Engineer: The target is a DUF6174 domain-containing protein from Bacterioplanoides sp., possibly just one domain of it: MKSSYLMLMLGITTGCSWLAHSPAEAPENYTMRVTQQCFCHPQFSGPFDIEIRQGAPYRAVRSSDGKAIPLSWVGNEVPDLAVIMRRIQQAEAQAAYQLEINWSDEAGIPSSVYIDRSEMIADDEVTYRIENFQRL

The starting binder is a nanobody, numbered sequentially rather than by an antibody scheme: QVQLVESGGGLVQAGGSLRLSCAASGSSIIGYDMGWYRQAPGKERELVAAIKSTNGATYYADSVKGRFTISRDNAKNTVYLQMNSLKPEDTAVYYCAALNFRTFEEYWGQGTQVTVSS

Predicted complex (target, then binder):
Amino acid sequence: MKSSYLMLMLGITTGCSWLAHSPAEAPENYTMRVTQQCFCHPQFSGPFDIEIRQGAPYRAVRSSDGKAIPLSWVGNEVPDLAVIMRRIQQAEAQAAYQLEINWSDEAGIPSSVYIDRSEMIADDEVTYRIENFQRL
Amino acid sequence: QVQLVESGGGLVQAGGSLRLSCAASGSSIIGYDMGWYRQAPGKERELVAAIKSTNGATYYADSVKGRFTISRDNAKNTVYLQMNSLKPEDTAVYYCAALNFRTFEEYWGQGTQVTVSS
Repeated sequence: MKSSYLMLMLGITTGCSWLAHSPAEAPENYTMRVTQQCFCHPQFSGPFDIEIRQGAPYRAVRSSDGKAIPLSWVGNEVPDLAVIMRRIQQAEAQAAYQLEINWSDEAGIPSSVYIDRSEMIADDEVTYRIENFQRL
Repeated sequence: QVQLVESGGGLVQAGGSLRLSCAASGSSIIGYDMGWYRQAPGKERELVAAIKSTNGATYYADSVKGRFTISRDNAKNTVYLQMNSLKPEDTAVYYCAALNFRTFEEYWGQGTQVTVSS
């Protein structure tokens, strides 16, 4: 979702089709490298190479050494695309202080997402980076 | 490139105070959100306090609210953690972090030990 789409939603409210980044529309089968930056536990920052099959975590490793991480982290502490798209929707619905999206060459898939939910709270900023996205 | 060096740790009796400093070099901390983490033996590292680069908004973990104060001095390129009413449970290695969420930059200090005796 681009910042210009936020303007369209405020002005026209007809951008419902542009909300196609809902979790139900995240790809069911893909791989990607994901990194997040937050004031959270550094073990969840990544980068991680994750594989989603039929909408569920299938394989996940820390990119730096190829060692497996718990699959239970994926979709929770380690974001998959469904999580990232849902957080974009939440940022829009809750009128987050800032939302900035850069899009990848693959339609509808972001390359980076920056969210600052509250101007006056220091711990709720997050940035996601998505690399090497491939549909399976 | 930012280098962070923590200082001000040490041994203190319960109820006492310490002021930690995090001196930055290499680049200005302007543009970086700053945080203090701590890690006690056998426990996971936890965020203690954070302060935004833009407006100075803060965050504190519930365990330290009302006792600890984070502040930043951009002119001195330094971030502080004033720790009052210290408890043995505050015993940990304290780490400073600098995060720029727009450039994906993240820097950590080497940590400073705080030990609170009963």

How does it sit?

Analyst: All the structures and binding changes here are computed predictions, not observations. The binder's D33, Y37, L47, A50, L99 and F101 surround F39 in a target loop. In CDR2, K52 forms a salt bridge with target D116 and hydrogen-bonds to the neighbouring loop's backbone. In CDR3, F101 and F104 lie against the target's strands, while R102 pairs with target E100.

Engineer: What does F to V at position 104, in CDR3, do?

Analyst: That design is predicted to bind better and becomes the current lead. Phenylalanine spreads over target T35 to Q37 and T127 to R129, whereas valine touches only T35 and R129. A large ring may be unnecessary on this mostly polar surface, though the lost contacts alone don't explain the gain.

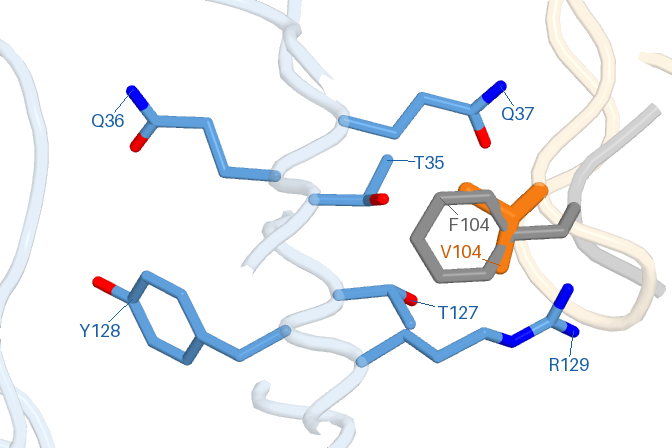
F to V at position 104 beside target T35, Q37, T127 and R129, with the old side chain gray, the new one orange and target residues blue. Only one of the repeated predictions is pictured each time, with dashes for its possible hydrogen bonds; some don't hold up in repeat predictions, and the text doesn't count them.

Engineer: And Y to K at position 59, in CDR2?

Analyst: It is predicted to bind worse, so tyrosine stays. Both residues rest against target A122 and D123. Lysine adds a salt bridge to D123, and binder K52 gains one to target E125. Such charge pairs compete with water and may not repay the loss of the ring's broad surface.

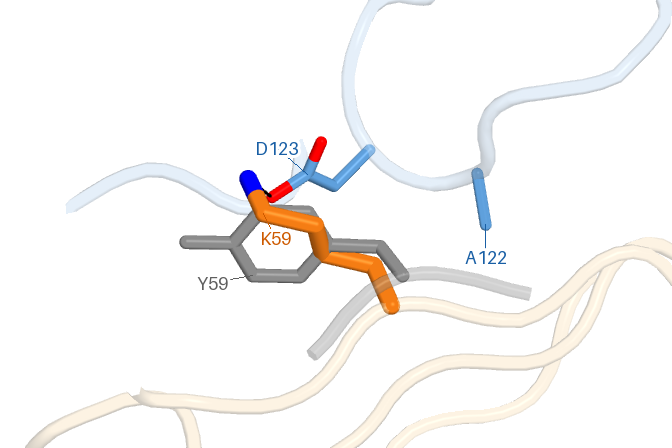
Y to K at position 59, with target A122 and D123.

Engineer: How about T to S at position 58 with F to L at position 101?

Analyst: The pair is predicted to bind far worse, with no reliable placement on the target. T58 only grazes target M120 to A122, while F101 is central, contacting Q37 to F39, Y114 and E125 to T127. That makes leucine the likelier cause, but the substitutions aren't separated.

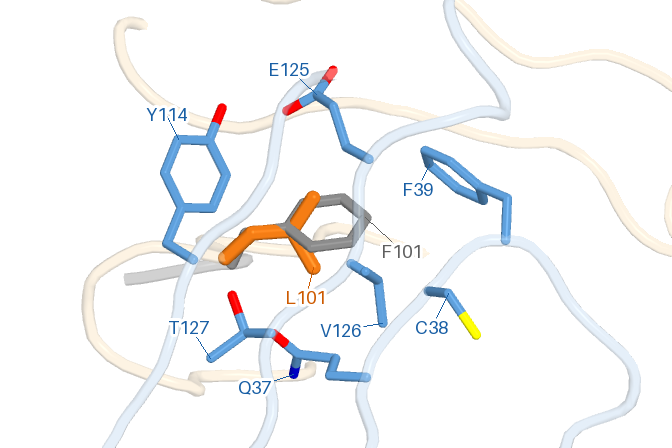
F to L at position 101, with target Q37, F39, Y114 and E125.

Engineer: What about N to T at position 100, in CDR3?

Analyst: This design is predicted to bind far worse than the current lead. Asparagine hardly meets target Q37. Threonine makes a backbone hydrogen bond to it, but binder F101 loses its own. Branching close to the backbone may shift CDR3 unfavorably.

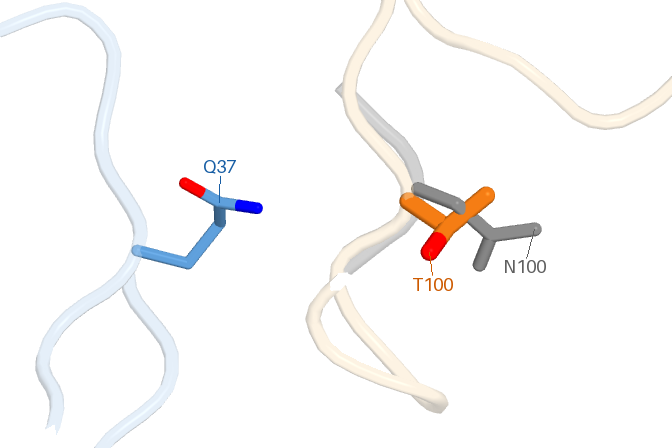
N to T at position 100, with target Q37.

Engineer: Suppose we take D to G at position 33, in CDR1, and N to P at position 55, in CDR2?

Analyst: Together they are predicted to bind better, and both enter the current lead. Aspartate touches target F39 but sits near the similarly negative E125. Glycine removes that charge and only brushes F39. Proline replaces asparagine's hydrogen bond to target E119's backbone with packing, and binder K52 gains contact with target I121. Relief of repulsion is plausible, though this comparison cannot divide the credit.

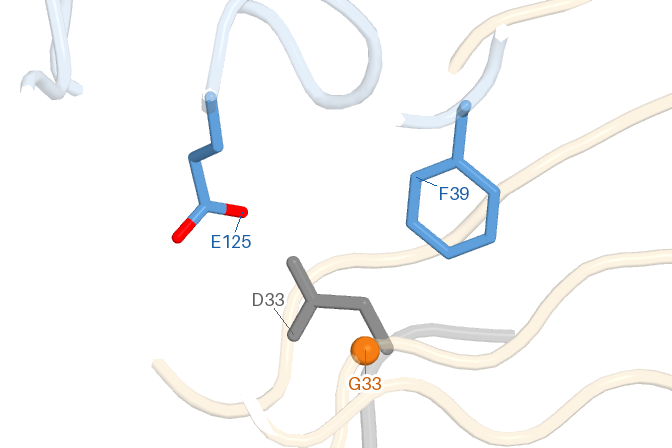
D to G at position 33, with target F39 and E125.

Engineer: What happens with L to F at position 99 and E to K at position 105, both in CDR3?

Analyst: The combination is predicted to bind worse. Phenylalanine covers the same target residues as leucine, Q37 to F39, so its bulk reaches nothing new. Position 105 loses its backbone hydrogen bond to Q37, and binder P55 leaves target E119. Either substitution could be responsible.

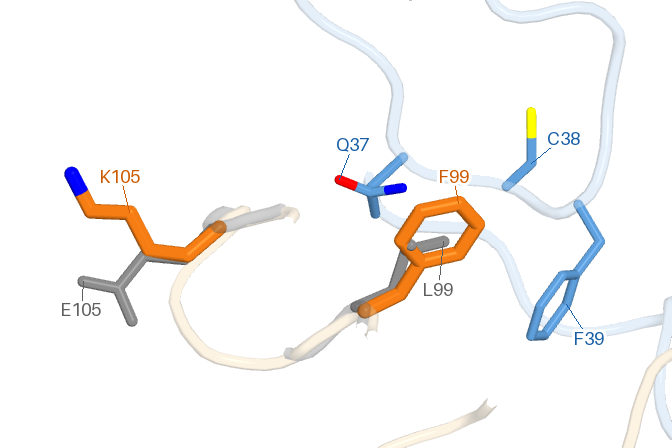
L to F at position 99 and E to K at position 105, with target Q37, C38 and F39.

Engineer: And L to Q at position 99 with R to H at position 102?

Analyst: That is predicted to bind far worse. Glutamine hydrogen-bonds to target C38's backbone but puts a polar group beside F39. The shorter histidine still touches target Y114, yet loses arginine's salt bridge to E100 and hydrogen bond to Q98. Binder F101's backbone bond to target Q37 also goes. Both substitutions may cost something.

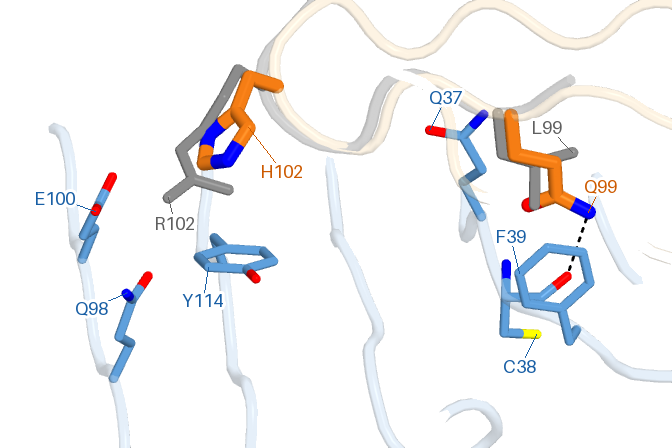
L to Q at position 99 and R to H at position 102, with target C38, F39, Q98, E100 and Y114.

Engineer: How does G to Y at position 33 fare?

Analyst: Tyrosine is predicted to bind far worse. It presses against target F39 and E125, where glycine leaves room. Binder K52 gains a salt bridge to E125 but loses target I121, and binder L99 loses target C38. The ring probably crowds its neighbours.

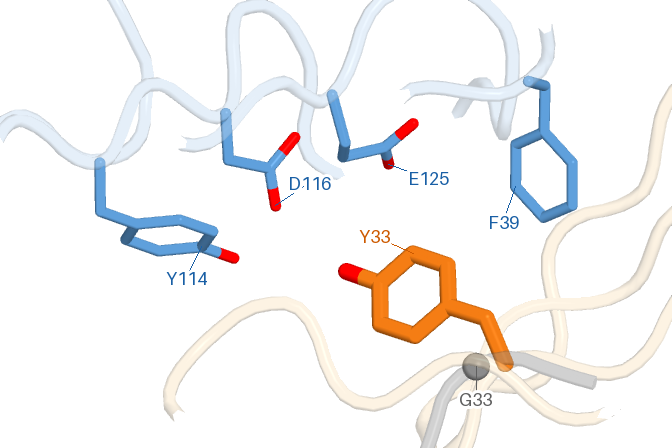
G to Y at position 33, with target F39, Y114, D116 and E125.

Engineer: What about G to D at position 33?

Analyst: Restoring aspartate is predicted to bind worse. It regains packing on target F39 but again brings negative charge near E125. With P55 unchanged, this isolates a preference for glycine, plausibly because it avoids repulsion.

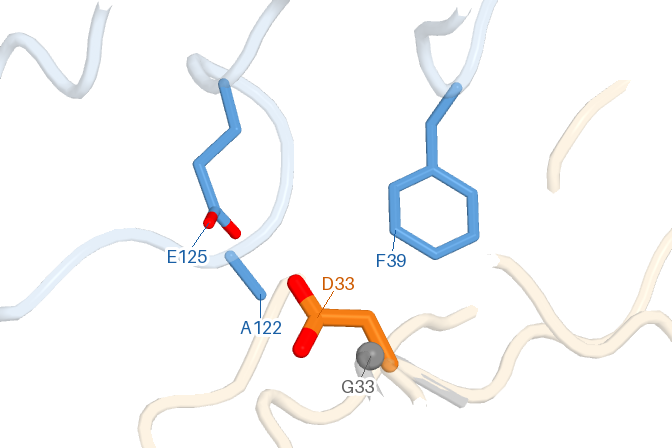
G to D at position 33, with target F39, A122 and E125.

Engineer: Take A to W at position 50, in CDR2, with F to N at position 101.

Analyst: This design is predicted to bind far worse, and its position on the target is uncertain. Alanine fits against target F39, where tryptophan may lack room. Asparagine gives up the nonpolar surface that F101 sets against F39 and Y114. Either could disrupt the fit.

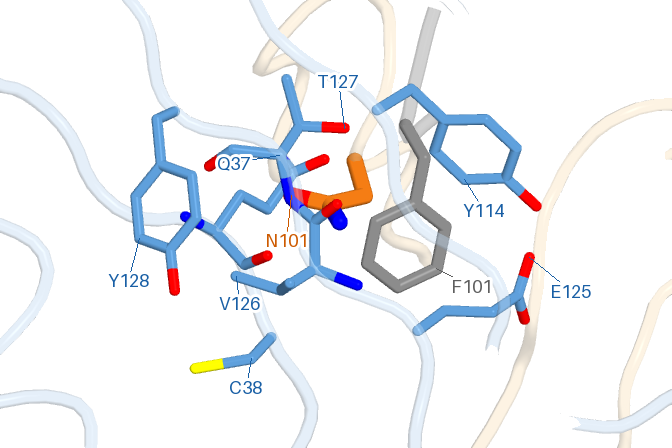
F to N at position 101, with the variant overlaid on the earlier design's pose, beside target Q37, Y114 and E125.

Engineer: And K to I at position 52 with L to V at position 99?

Analyst: These are predicted to bind far worse, again without a dependable pose. Isoleucine cannot supply lysine's salt bridge to target D116 or its hydrogen bonds to the S118, E119 and I121 backbone. Valine has less reach than leucine toward target F39. Their shares of the loss are unresolved.

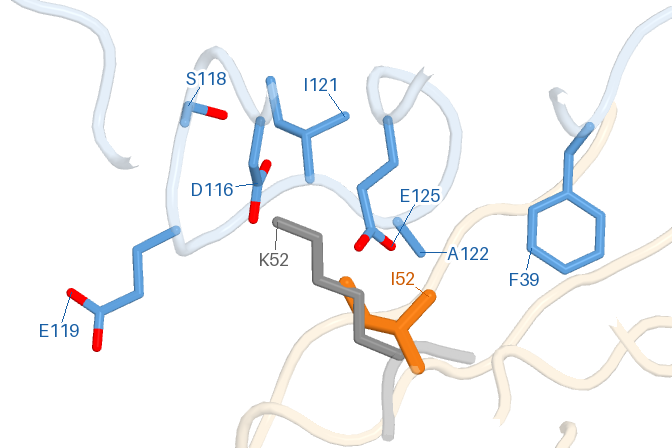
K to I at position 52, with the variant overlaid on the earlier design's pose, beside target D116, S118, E119 and I121.

Engineer: What comes of I to F at position 51 and T to W at position 58, in CDR2?

Analyst: The larger pair is predicted to bind far worse. Old and new residues alike only skim the target around A122, with F51 also brushing F39, and binder P55 loses target E119. These contacts explain little; the rings may disturb CDR2 itself.

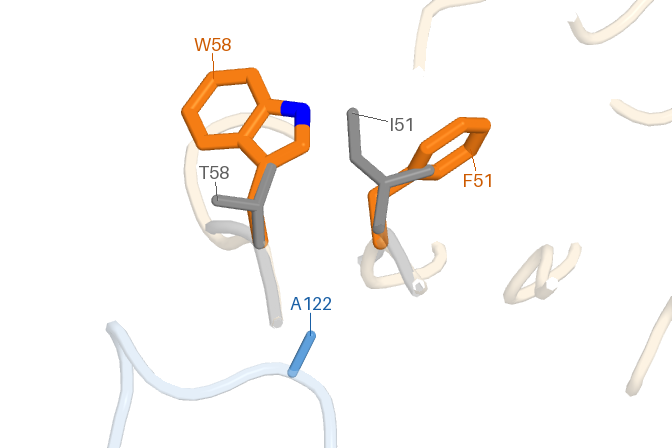
I to F at position 51 and T to W at position 58, with target A122.

Engineer: How about L to R at position 99?

Analyst: Arginine is predicted to bind far worse. It keeps contact with target C38 and F39 and hydrogen-bonds to C38's backbone, but loses leucine's packing on Q37. A long, charged side chain seems ill suited to a spot that compact, nonpolar leucine fills.

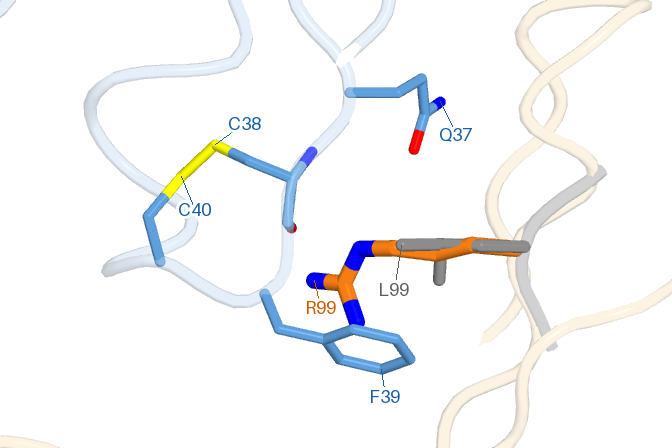
L to R at position 99, with target Q37, C38, F39 and C40.

Engineer: And L to F at position 99 with F to H at position 101?

Analyst: That design is predicted to bind far worse. F99 touches the same residues as leucine. Histidine adds hydrogen bonds to target Q37 but loses packing on F39 and V126. Polar bonds may be a poor exchange for that cover, though F99 could contribute too.

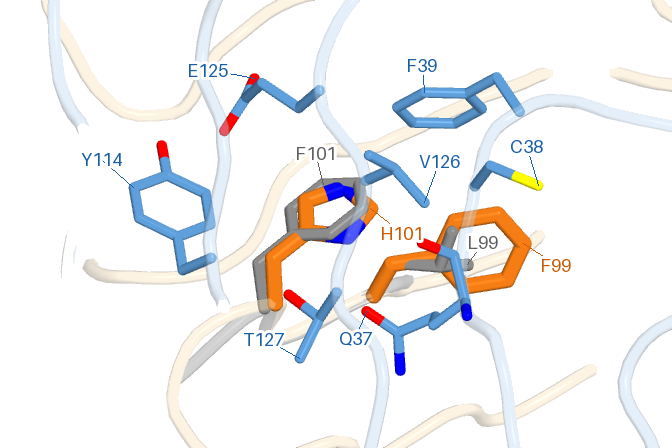
L to F at position 99 and F to H at position 101, with target Q37, F39, Y114 and V126.

Engineer: What about G to D at position 33 with M to G at position 34, in CDR1?

Analyst: The pair is predicted to bind worse. Aspartate again approaches target E125, while position 34 scarcely touches target F39 either way. Binder A50 gains target A122, but P55 and L99 lose target E119 and C38. Aspartate alone is already unfavorable, so the effect of G34 is unclear.

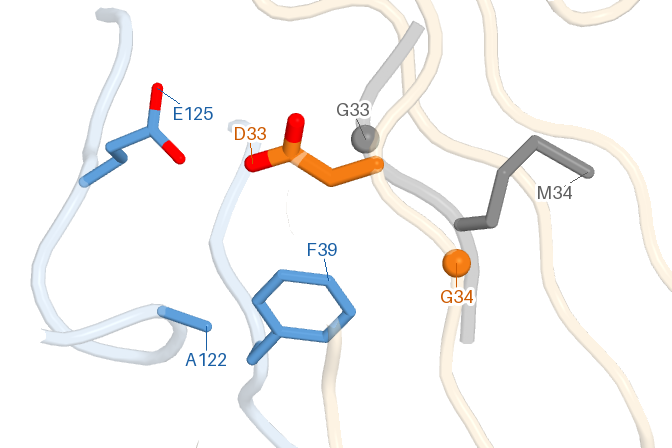
G to D at position 33 and M to G at position 34, with target F39, A122 and E125.

Engineer: What does K to A at position 52 do?

Analyst: Alanine is predicted to bind far worse. It retains only contact with target A122, losing the salt bridge to D116 and the hydrogen bonds to the loop backbone. Binder P55 also loses target E119. Lysine's length and charge appear to anchor CDR2 in this acidic region.

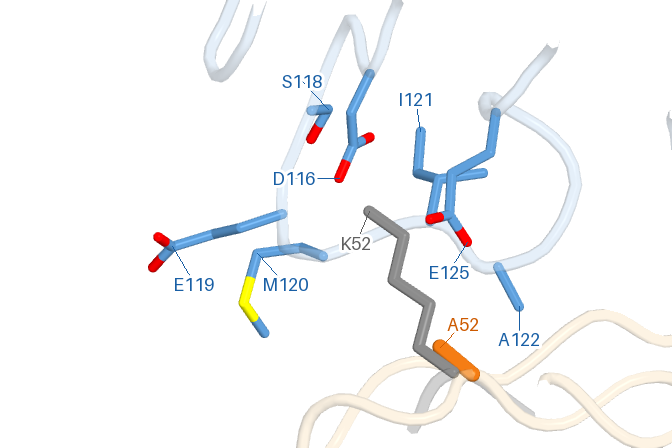
K to A at position 52, with target D116, S118, E119, I121 and A122.

Engineer: And P to N at position 55 with F to I at position 101?

Analyst: This design is predicted to bind better and becomes the current lead. Asparagine restores the hydrogen bond to target E119's backbone. Isoleucine keeps phenylalanine's packing partners and its backbone bond to target T127, so an aromatic ring seems dispensable. Binder Y37 gains target P42, although positions 101 and 105 lose their backbone bonds to target Q37, and K52 and L99 lose some packing. Neither substitution can be credited alone.

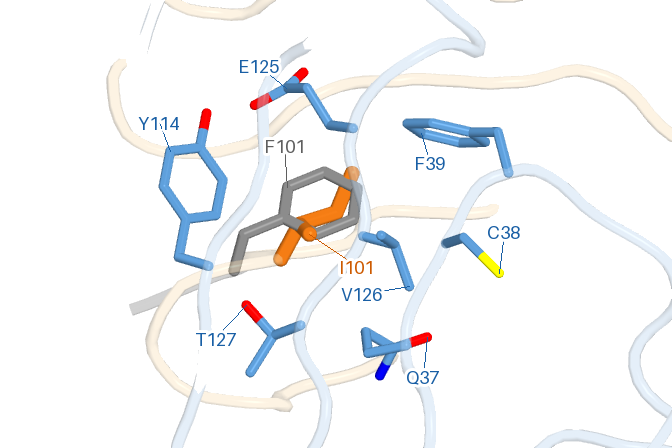
F to I at position 101, with target Q37, F39, Y114, V126 and T127.

Engineer: Which design is best overall?

Analyst: That one, with D to G at position 33, F to I at position 101 and F to V at position 104 relative to the start: QVQLVESGGGLVQAGGSLRLSCAASGSSIIGYGMGWYRQAPGKERELVAAIKSTNGATYYADSVKGRFTISRDNAKNTVYLQMNSLKPEDTAVYYCAALNIRTVEEYWGQGTQVTVSS

It is predicted to bind far better than the starting design, with moderate confidence in the interface.

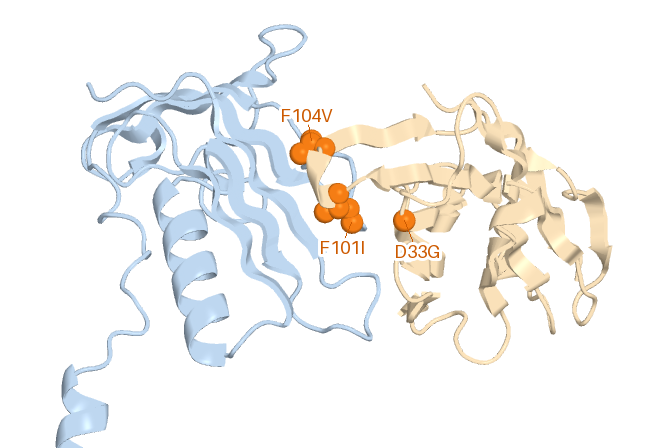
The final complex, with the target pale blue, the binder pale orange and side chains that differ from the start as orange spheres.

Engineer: So what does this target want from a binder?

Analyst: The predictions favor close, largely nonpolar packing around target F39, from binder Y37, L47, A50, L99 and I101. Shape seems to matter at position 101, where isoleucine and phenylalanine feature in leads and leucine does not, though each replacement comes with another substitution. Binder K52 supplies a long, positive side chain for target D116 and its loop, and R102 does likewise for target E100. Glycine at 33, tyrosine at 59, asparagine at 100 and valine at 104 are preferred over the alternatives tried.

The predictions disfavor negative charge or bulk at 33, arginine at 99 and removing the lysine at 52. Designs with polar residues at 101, or large rings at 50, 51 and 58, also fare poorly, though only in pairs. An extra hydrogen bond or salt bridge is not expected to guarantee better binding when existing packing is given up for it.